Interviewer: How can a small protein grip a surface crowded with arginines and lysines, yet broken by nonpolar patches and an exposed strand?

Designer: It has to reconcile charge, packing and backbone hydrogen bonding. Here the surface belongs to an Smr domain-containing protein from Alphaproteobacteria. All structures and binding effects are computed, not measured.

Interviewer: The target sequence is: MVLHPQQIGLLPCSPPSLLEPDLSHGEAPGLDRRTQTKMRRGQVDIEARIDLHGMTQAQAHRELGGFLFDQQAMGRRSVLVITGKGAGGEGVLREAVPRWLNEGDNRRMVRAFSHAAPKDGGEGALYVLLKRLK

The starting minibinder, our first reference, is: RNDDEIEEEVFEFVREFLEEYGIDEEEFDDIPDFFAFIFDENLDAGSDIMRLEFWFNDDDYYVEFEYDFNTGEVRAEVYEN

Here is the predicted structure of the unmutated complex.
Amino acid sequence: MVLHPQQIGLLPCSPPSLLEPDLSHGEAPGLDRRTQTKMRRGQVDIEARIDLHGMTQAQAHRELGGFLFDQQAMGRRSVLVITGKGAGGEGVLREAVPRWLNEGDNRRMVRAFSHAAPKDGGEGALYVLLKRLK
Amino acid sequence: RNDDEIEEEVFEFVREFLEEYGIDEEEFDDIPDFFAFIFDENLDAGSDIMRLEFWFNDDDYYVEFEYDFNTGEVRAEVYEN
Repeated sequence: MVLHPQQIGLLPCSPPSLLEPDLSHGEAPGLDRRTQTKMRRGQVDIEARIDLHGMTQAQAHRELGGFLFDQQAMGRRSVLVITGKGAGGEGVLREAVPRWLNEGDNRRMVRAFSHAAPKDGGEGALYVLLKRLK
Repeated sequence: RNDDEIEEEVFEFVREFLEEYGIDEEEFDDIPDFFAFIFDENLDAGSDIMRLEFWFNDDDYYVEFEYDFNTGEVRAEVYEN
């Protein structure tokens, strides 16, 4: 399939979010916006983690697949996959794991991913969201 | 200042863009929560850029998303698999 890029325009981070003090207390259906955002953020929790650093590619690939399968079967949604940051064998895993998440059985289990925040490993780790079993 | 409102505006902008490709609501249901989580983690870390990759519509589409906290620029590239 050929790339079909769509450019999104610039969305300024404008804070017309200055809620008018008296208007912000209107009863509009979206008034609980902060509550909704807080609930959404509170529903995502890193429920498990796997550390692949130091493994060979073959070992890491196998362990990752088994981990994703087991966590999804338990109904867990968000997991941390640690690959390591080094240029040697760890650098290889850092580049390979995103590709593996998009292949074969793993792709069927993964909904989304992003590099982790520095506290969770930065570029040497991935937050991974698993698809729900239905 | 109102980071929650910015997050919601950015996500809604992207969602509206993606509606052209067809969104399966059941499948897409968990993206907003993960998006908000990633947004918050990057904000707390002081990141310049937030990135997120995801699939939707029975994996027919793959999205590479990027948001620049300093400029407010939103970028989403949609690919057909």

What happens with Asp30Ala and Gly72Ile?

Designer: The pair ranks lower. Asp30, in the binder's second helix, forms salt bridges with target Arg77 and Arg111, whereas alanine only touches target Leu129. Ile72 gains packing on target Cys13, which probably cannot repay the lost charge pairing.

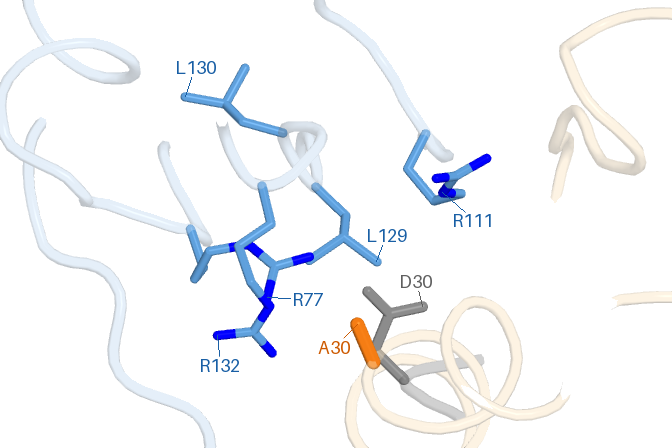
Asp30Ala near target Arg77, Arg111 and Leu129, with the old side chain gray, the new one orange and target residues blue. Dashes in these pictures mark polar contacts in a single prediction; the text counts only contacts that most of the models share.

Interviewer: And Val10Ile with Asp40Gln?

Designer: Predicted binding is weaker. Position 10 makes no lasting contact with either side chain. In the second helix, Gln40 hydrogen-bonds to target Arg41 but cannot keep aspartate's salt bridge, so charge may matter here.

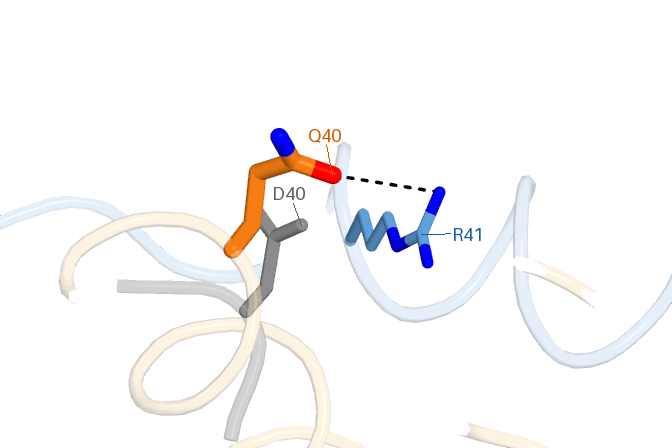
Asp40Gln beside target Arg41.

Interviewer: What about Val74Ile and Glu80Asp, in the third strand?

Designer: They are predicted to be deleterious. Val74 rests on target Leu11; with isoleucine the binder shifts, and both this residue and binder Phe13 lose that contact. Position 80 stays disengaged, so disturbed nonpolar packing is the likelier cause.

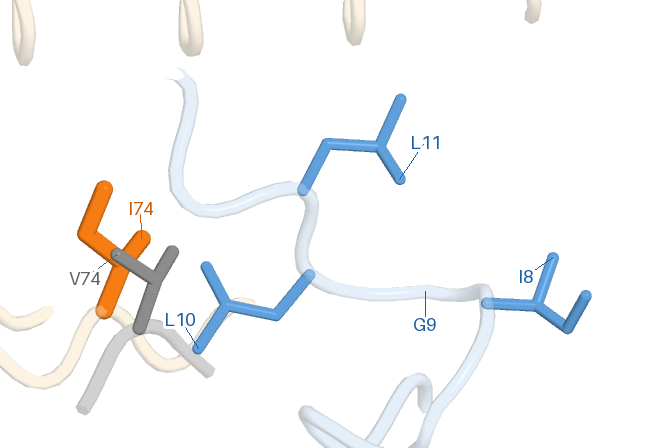
Val74Ile near target Leu10 and Leu11.

Interviewer: How do Asn2Ser and Glu27Asp fare?

Designer: They give a predicted loss. Asn2 only grazes target Arg34, but Glu27, in the second helix, holds target Arg111 through a salt bridge, packing and a backbone hydrogen bond. In this pose the shorter aspartate keeps none of these.

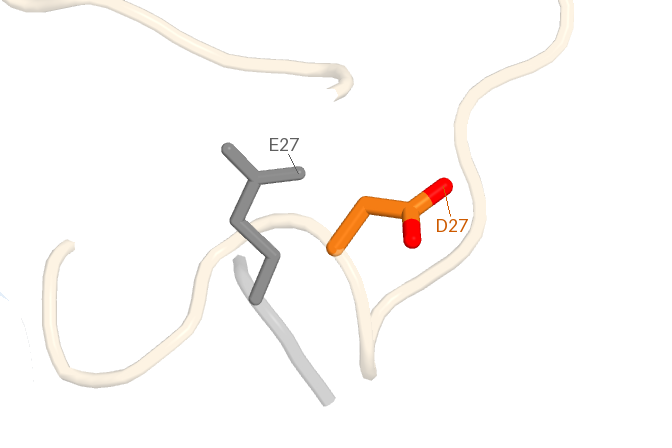
Glu27Asp, with the old binder overlaid on the new pose and no target residue close enough to draw.

Interviewer: Suppose the substitutions are Arg1Phe and Glu27Leu.

Designer: That trial is expected to reduce affinity. The terminal residue trades target Leu18 for Pro15, while leucine, which cannot pair with a charge, loses target Arg111 altogether. That lost contact is again a plausible cause.

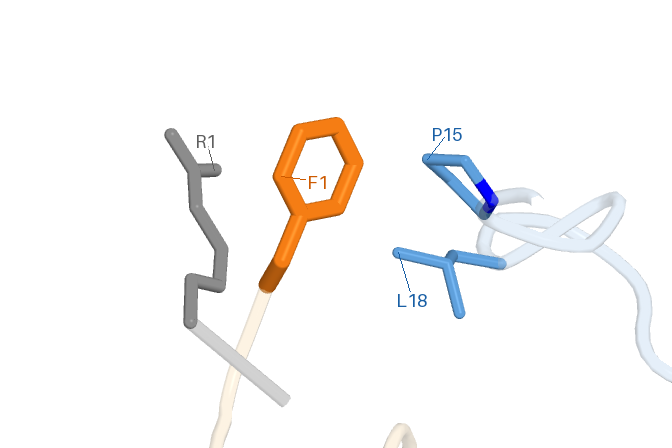
Arg1Phe near target Pro15 and Leu18.

Interviewer: What do Glu8Thr and Val78Leu do?

Designer: The design ranks lower. Glu8, in the first helix, bridges to target Arg33 and Arg40 and hydrogen-bonds to Thr37; threonine merely brushes target Arg34. Leu78 finds no stable partner and the pose moves, so the cause is hard to isolate.

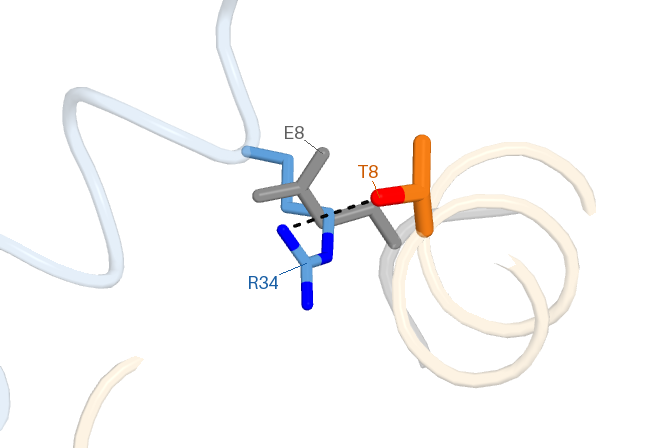
Glu8Thr near target Arg34, with the old binder overlaid.

Interviewer: And Asp4Gln with Tyr21Asn, both in the first helix?

Designer: Predicted binding weakens. Gln4 exchanges a salt bridge with target Arg41 for a hydrogen bond to target Gln36, and Asn21 loses tyrosine's hold on target Gln6. As the binder shifts, its Glu41 and Asp44 pick up target Arg41, apparently without compensating.

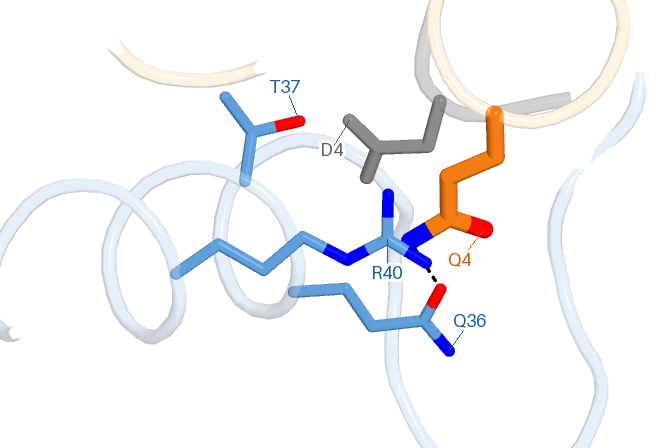
Asp4Gln near target Gln36, Thr37 and Arg40, with the old binder overlaid.

Interviewer: What comes of Asp40Asn and Glu41Gln?

Designer: A predicted loss. Asn40 hardly reaches target Arg41. Gln41 still lies against target Tyr127 and escapes repulsion from Asp120, but gives up the salt bridge to target Lys119. The two bridges seem to outweigh that relief.

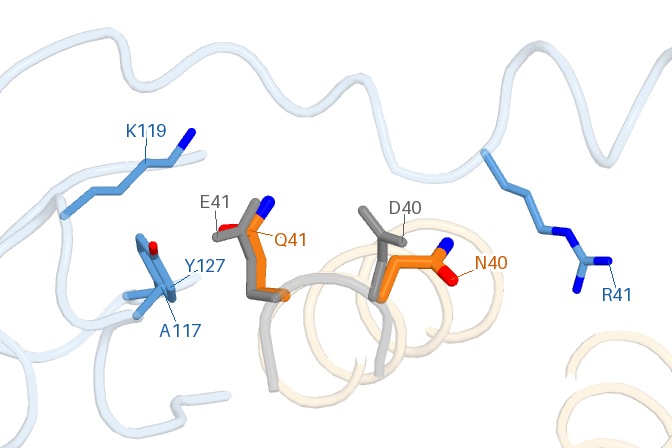
Asp40Asn and Glu41Gln near target Arg41, Lys119 and Tyr127, with the old binder overlaid.

Interviewer: How about Asn2Gln and Ala76Ser?

Designer: These are expected to reduce affinity. Position 2 has little contact to lose. Ala76, in the third strand, sits against target Ile8, and serine does not, perhaps because a hydroxyl suits that nonpolar neighbor poorly. The pose also shifts.

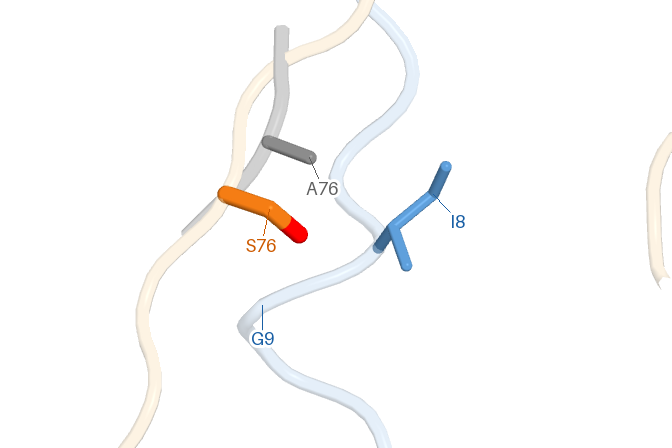
Ala76Ser near target Ile8 and Gly9.

Interviewer: And Phe13Tyr with Phe34Leu?

Designer: Together they rank lower. Tyr13 keeps target Leu11 and adds Pro15. But Phe34, in the second helix, spans target Ala112, Phe113, Tyr127 and Leu129, and leucine reaches only Leu129. The smaller side chain probably underfills this patch.

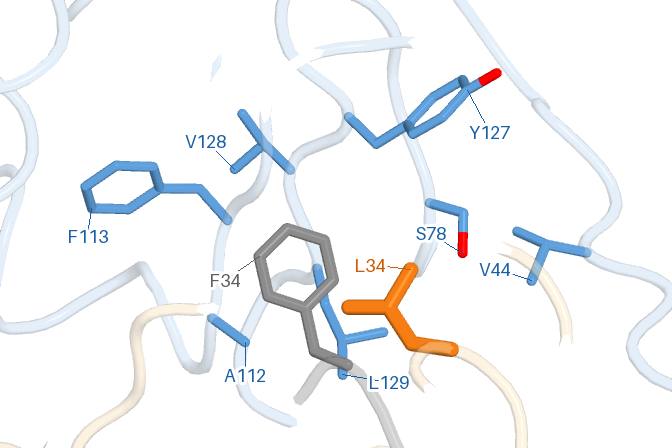
Phe34Leu among target Ala112, Phe113, Tyr127 and Leu129.

Interviewer: What happens with Asn42His and Glu53Ile?

Designer: The pair is predicted to be beneficial and becomes the reference. Asn42, in the second helix, has no firm contact, whereas histidine hydrogen-bonds to the backbone of target His115 and lies against Ala117. Ile53, in the first strand, retains glutamate's backbone pairing and packing with target Phe113. Histidine's added contacts are an appealing explanation, though neither substitution appears alone.

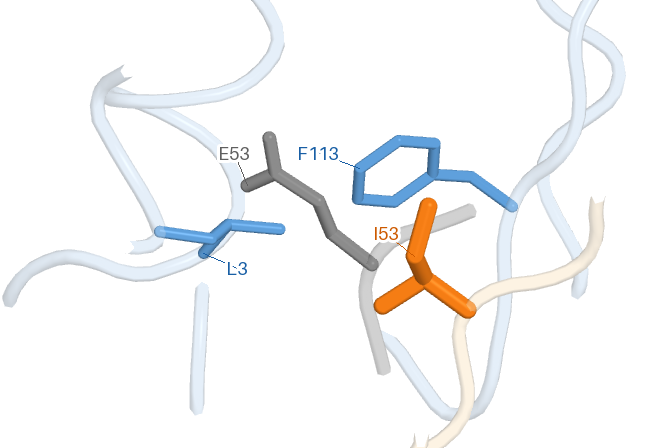
Glu53Ile near target Leu3 and Phe113.

Interviewer: And Glu26Gln with Pro32Leu, in the second helix?

Designer: Predicted binding is stronger, so both carry forward into a new reference. Gln26 settles against target Arg132, which glutamate only skims. Leu32 packs on target Arg40, where proline makes no lasting contact. Arginine's hydrocarbon stem can accept such packing, and removing proline may also ease the helix. The pose shifts, bringing binder Phe11 onto target Arg40 too.

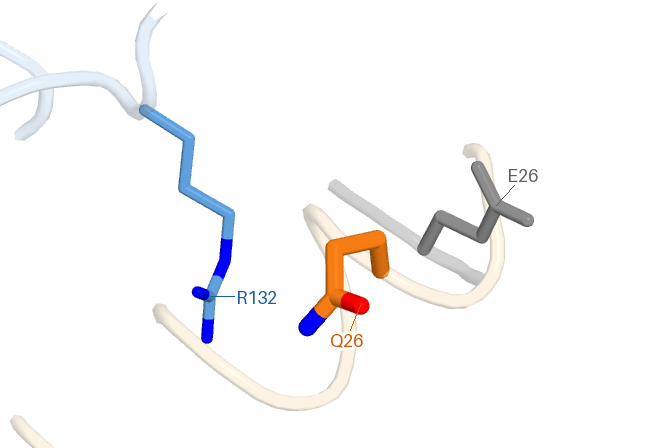
Glu26Gln beside target Arg132, with the old binder overlaid.

Interviewer: What do Ile53Thr and Glu80Arg bring?

Designer: They are predicted to be neutral, and the reference stays. Threonine keeps the backbone pairing and packing with target Phe113, as glutamate and isoleucine do, suggesting a tolerant position. Arg80 adds a backbone hydrogen bond to target Gln6 without evident net benefit.

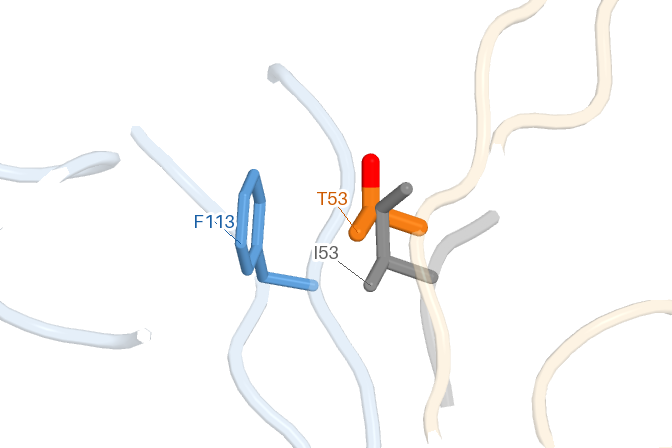
Ile53Thr beside target Phe113.

Interviewer: How do Glu12Asp and Phe17Asn compare?

Designer: They rank about level with the reference. In the first helix, Asp12 loses glutamate's salt bridge to target Arg33. Phe17 is disengaged in the current reference, and asparagine just grazes target Leu11. The contacts don't explain why losing the bridge is tolerated.

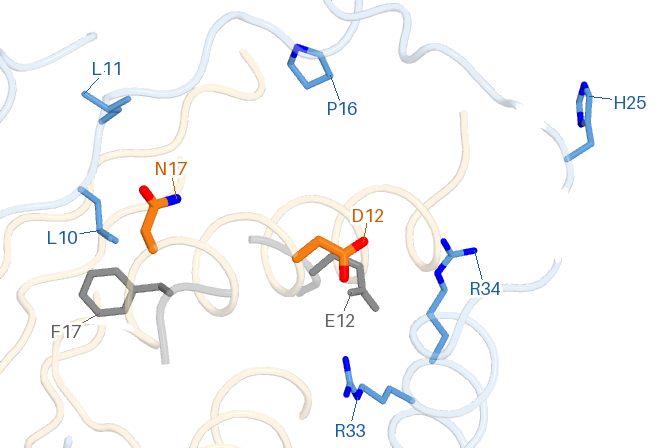
Glu12Asp and Phe17Asn near target Leu11 and Arg33.

Interviewer: And Phe17Met with Glu27Asp?

Designer: Predicted binding is essentially unchanged. Position 17 stays off the target, while Asp27 this time keeps the salt bridge and packing with target Arg111. Maintaining that contact seems to matter more than which acid supplies it.

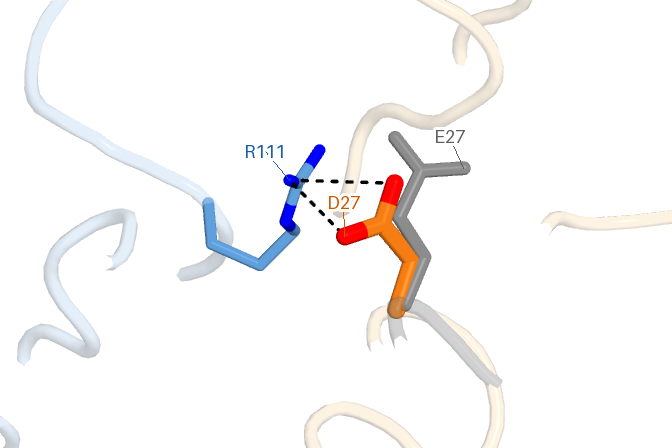
Glu27Asp beside target Arg111, with the old binder overlaid.

Interviewer: What about Glu8Ser and Asp29Glu?

Designer: Again the prediction is neutral. Glu8 now pairs with target Arg34, and serine gives that up, while Glu29 preserves aspartate's bridge to target Arg40. Position 8 may matter less than in the starting pose, where it also engages that Arg40.

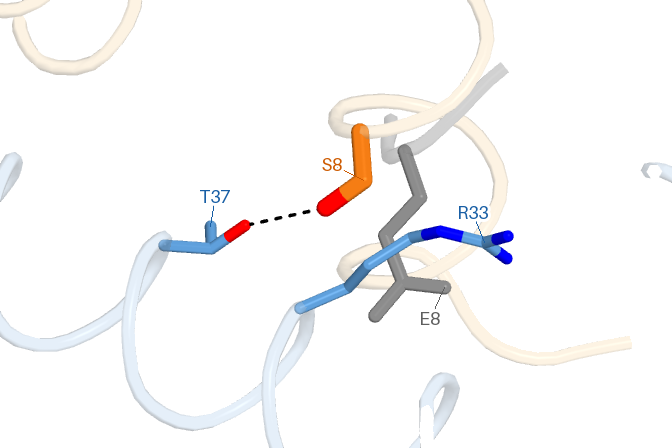
Glu8Ser near target Arg33 and Thr37, with the old binder overlaid.

Interviewer: Which design comes out best overall?

Designer: The one carrying Glu26Gln, Pro32Leu, Asn42His and Glu53Ile. It ranks higher than the start, with a confidently predicted interface: RNDDEIEEEVFEFVREFLEEYGIDEQEFDDILDFFAFIFDEHLDAGSDIMRLIFWFNDDDYYVEFEYDFNTGEVRAEVYEN

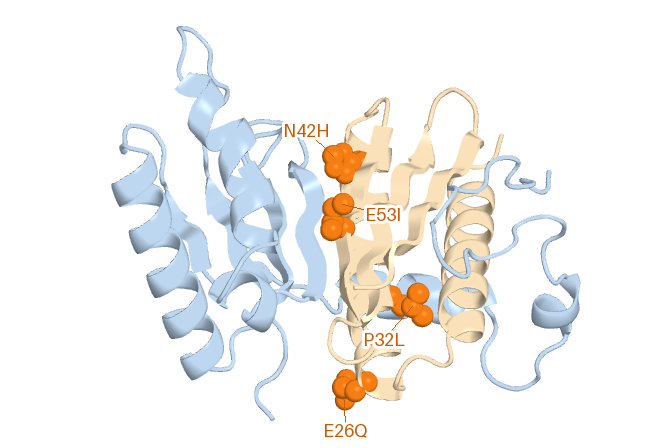
The final complex, with the target pale blue, the binder pale orange and side chains that differ from the start as orange spheres.

Interviewer: So what does this target want from a binder?

Designer: The predictions favor a nonpolar center surrounded by acids. Binder Phe34, Phe37 and Ile38 gather around target Tyr127, with an aromatic ring apparently preferred at 34. Binder residues 53 and 55 pair through their backbones with the target strand, and Trp55 also packs broadly there, though it is never varied.

Around that center, the predictions favor acids at binder positions 4 and 40 for target Arg41, 27 for Arg111, 30 for Arg77 and 41 for Lys119. His42 against the target backbone, Leu32 on target Arg40 and Gln26 on target Arg132 accompany the predicted gains. Positions 12, 17 and 53 look more forgiving.

They disfavor neutralizing those acids, shrinking Phe34, or disturbing the small nonpolar residues at 74 and 76 in the starting pose. Since every trial pairs two substitutions, each single-position preference remains an inference.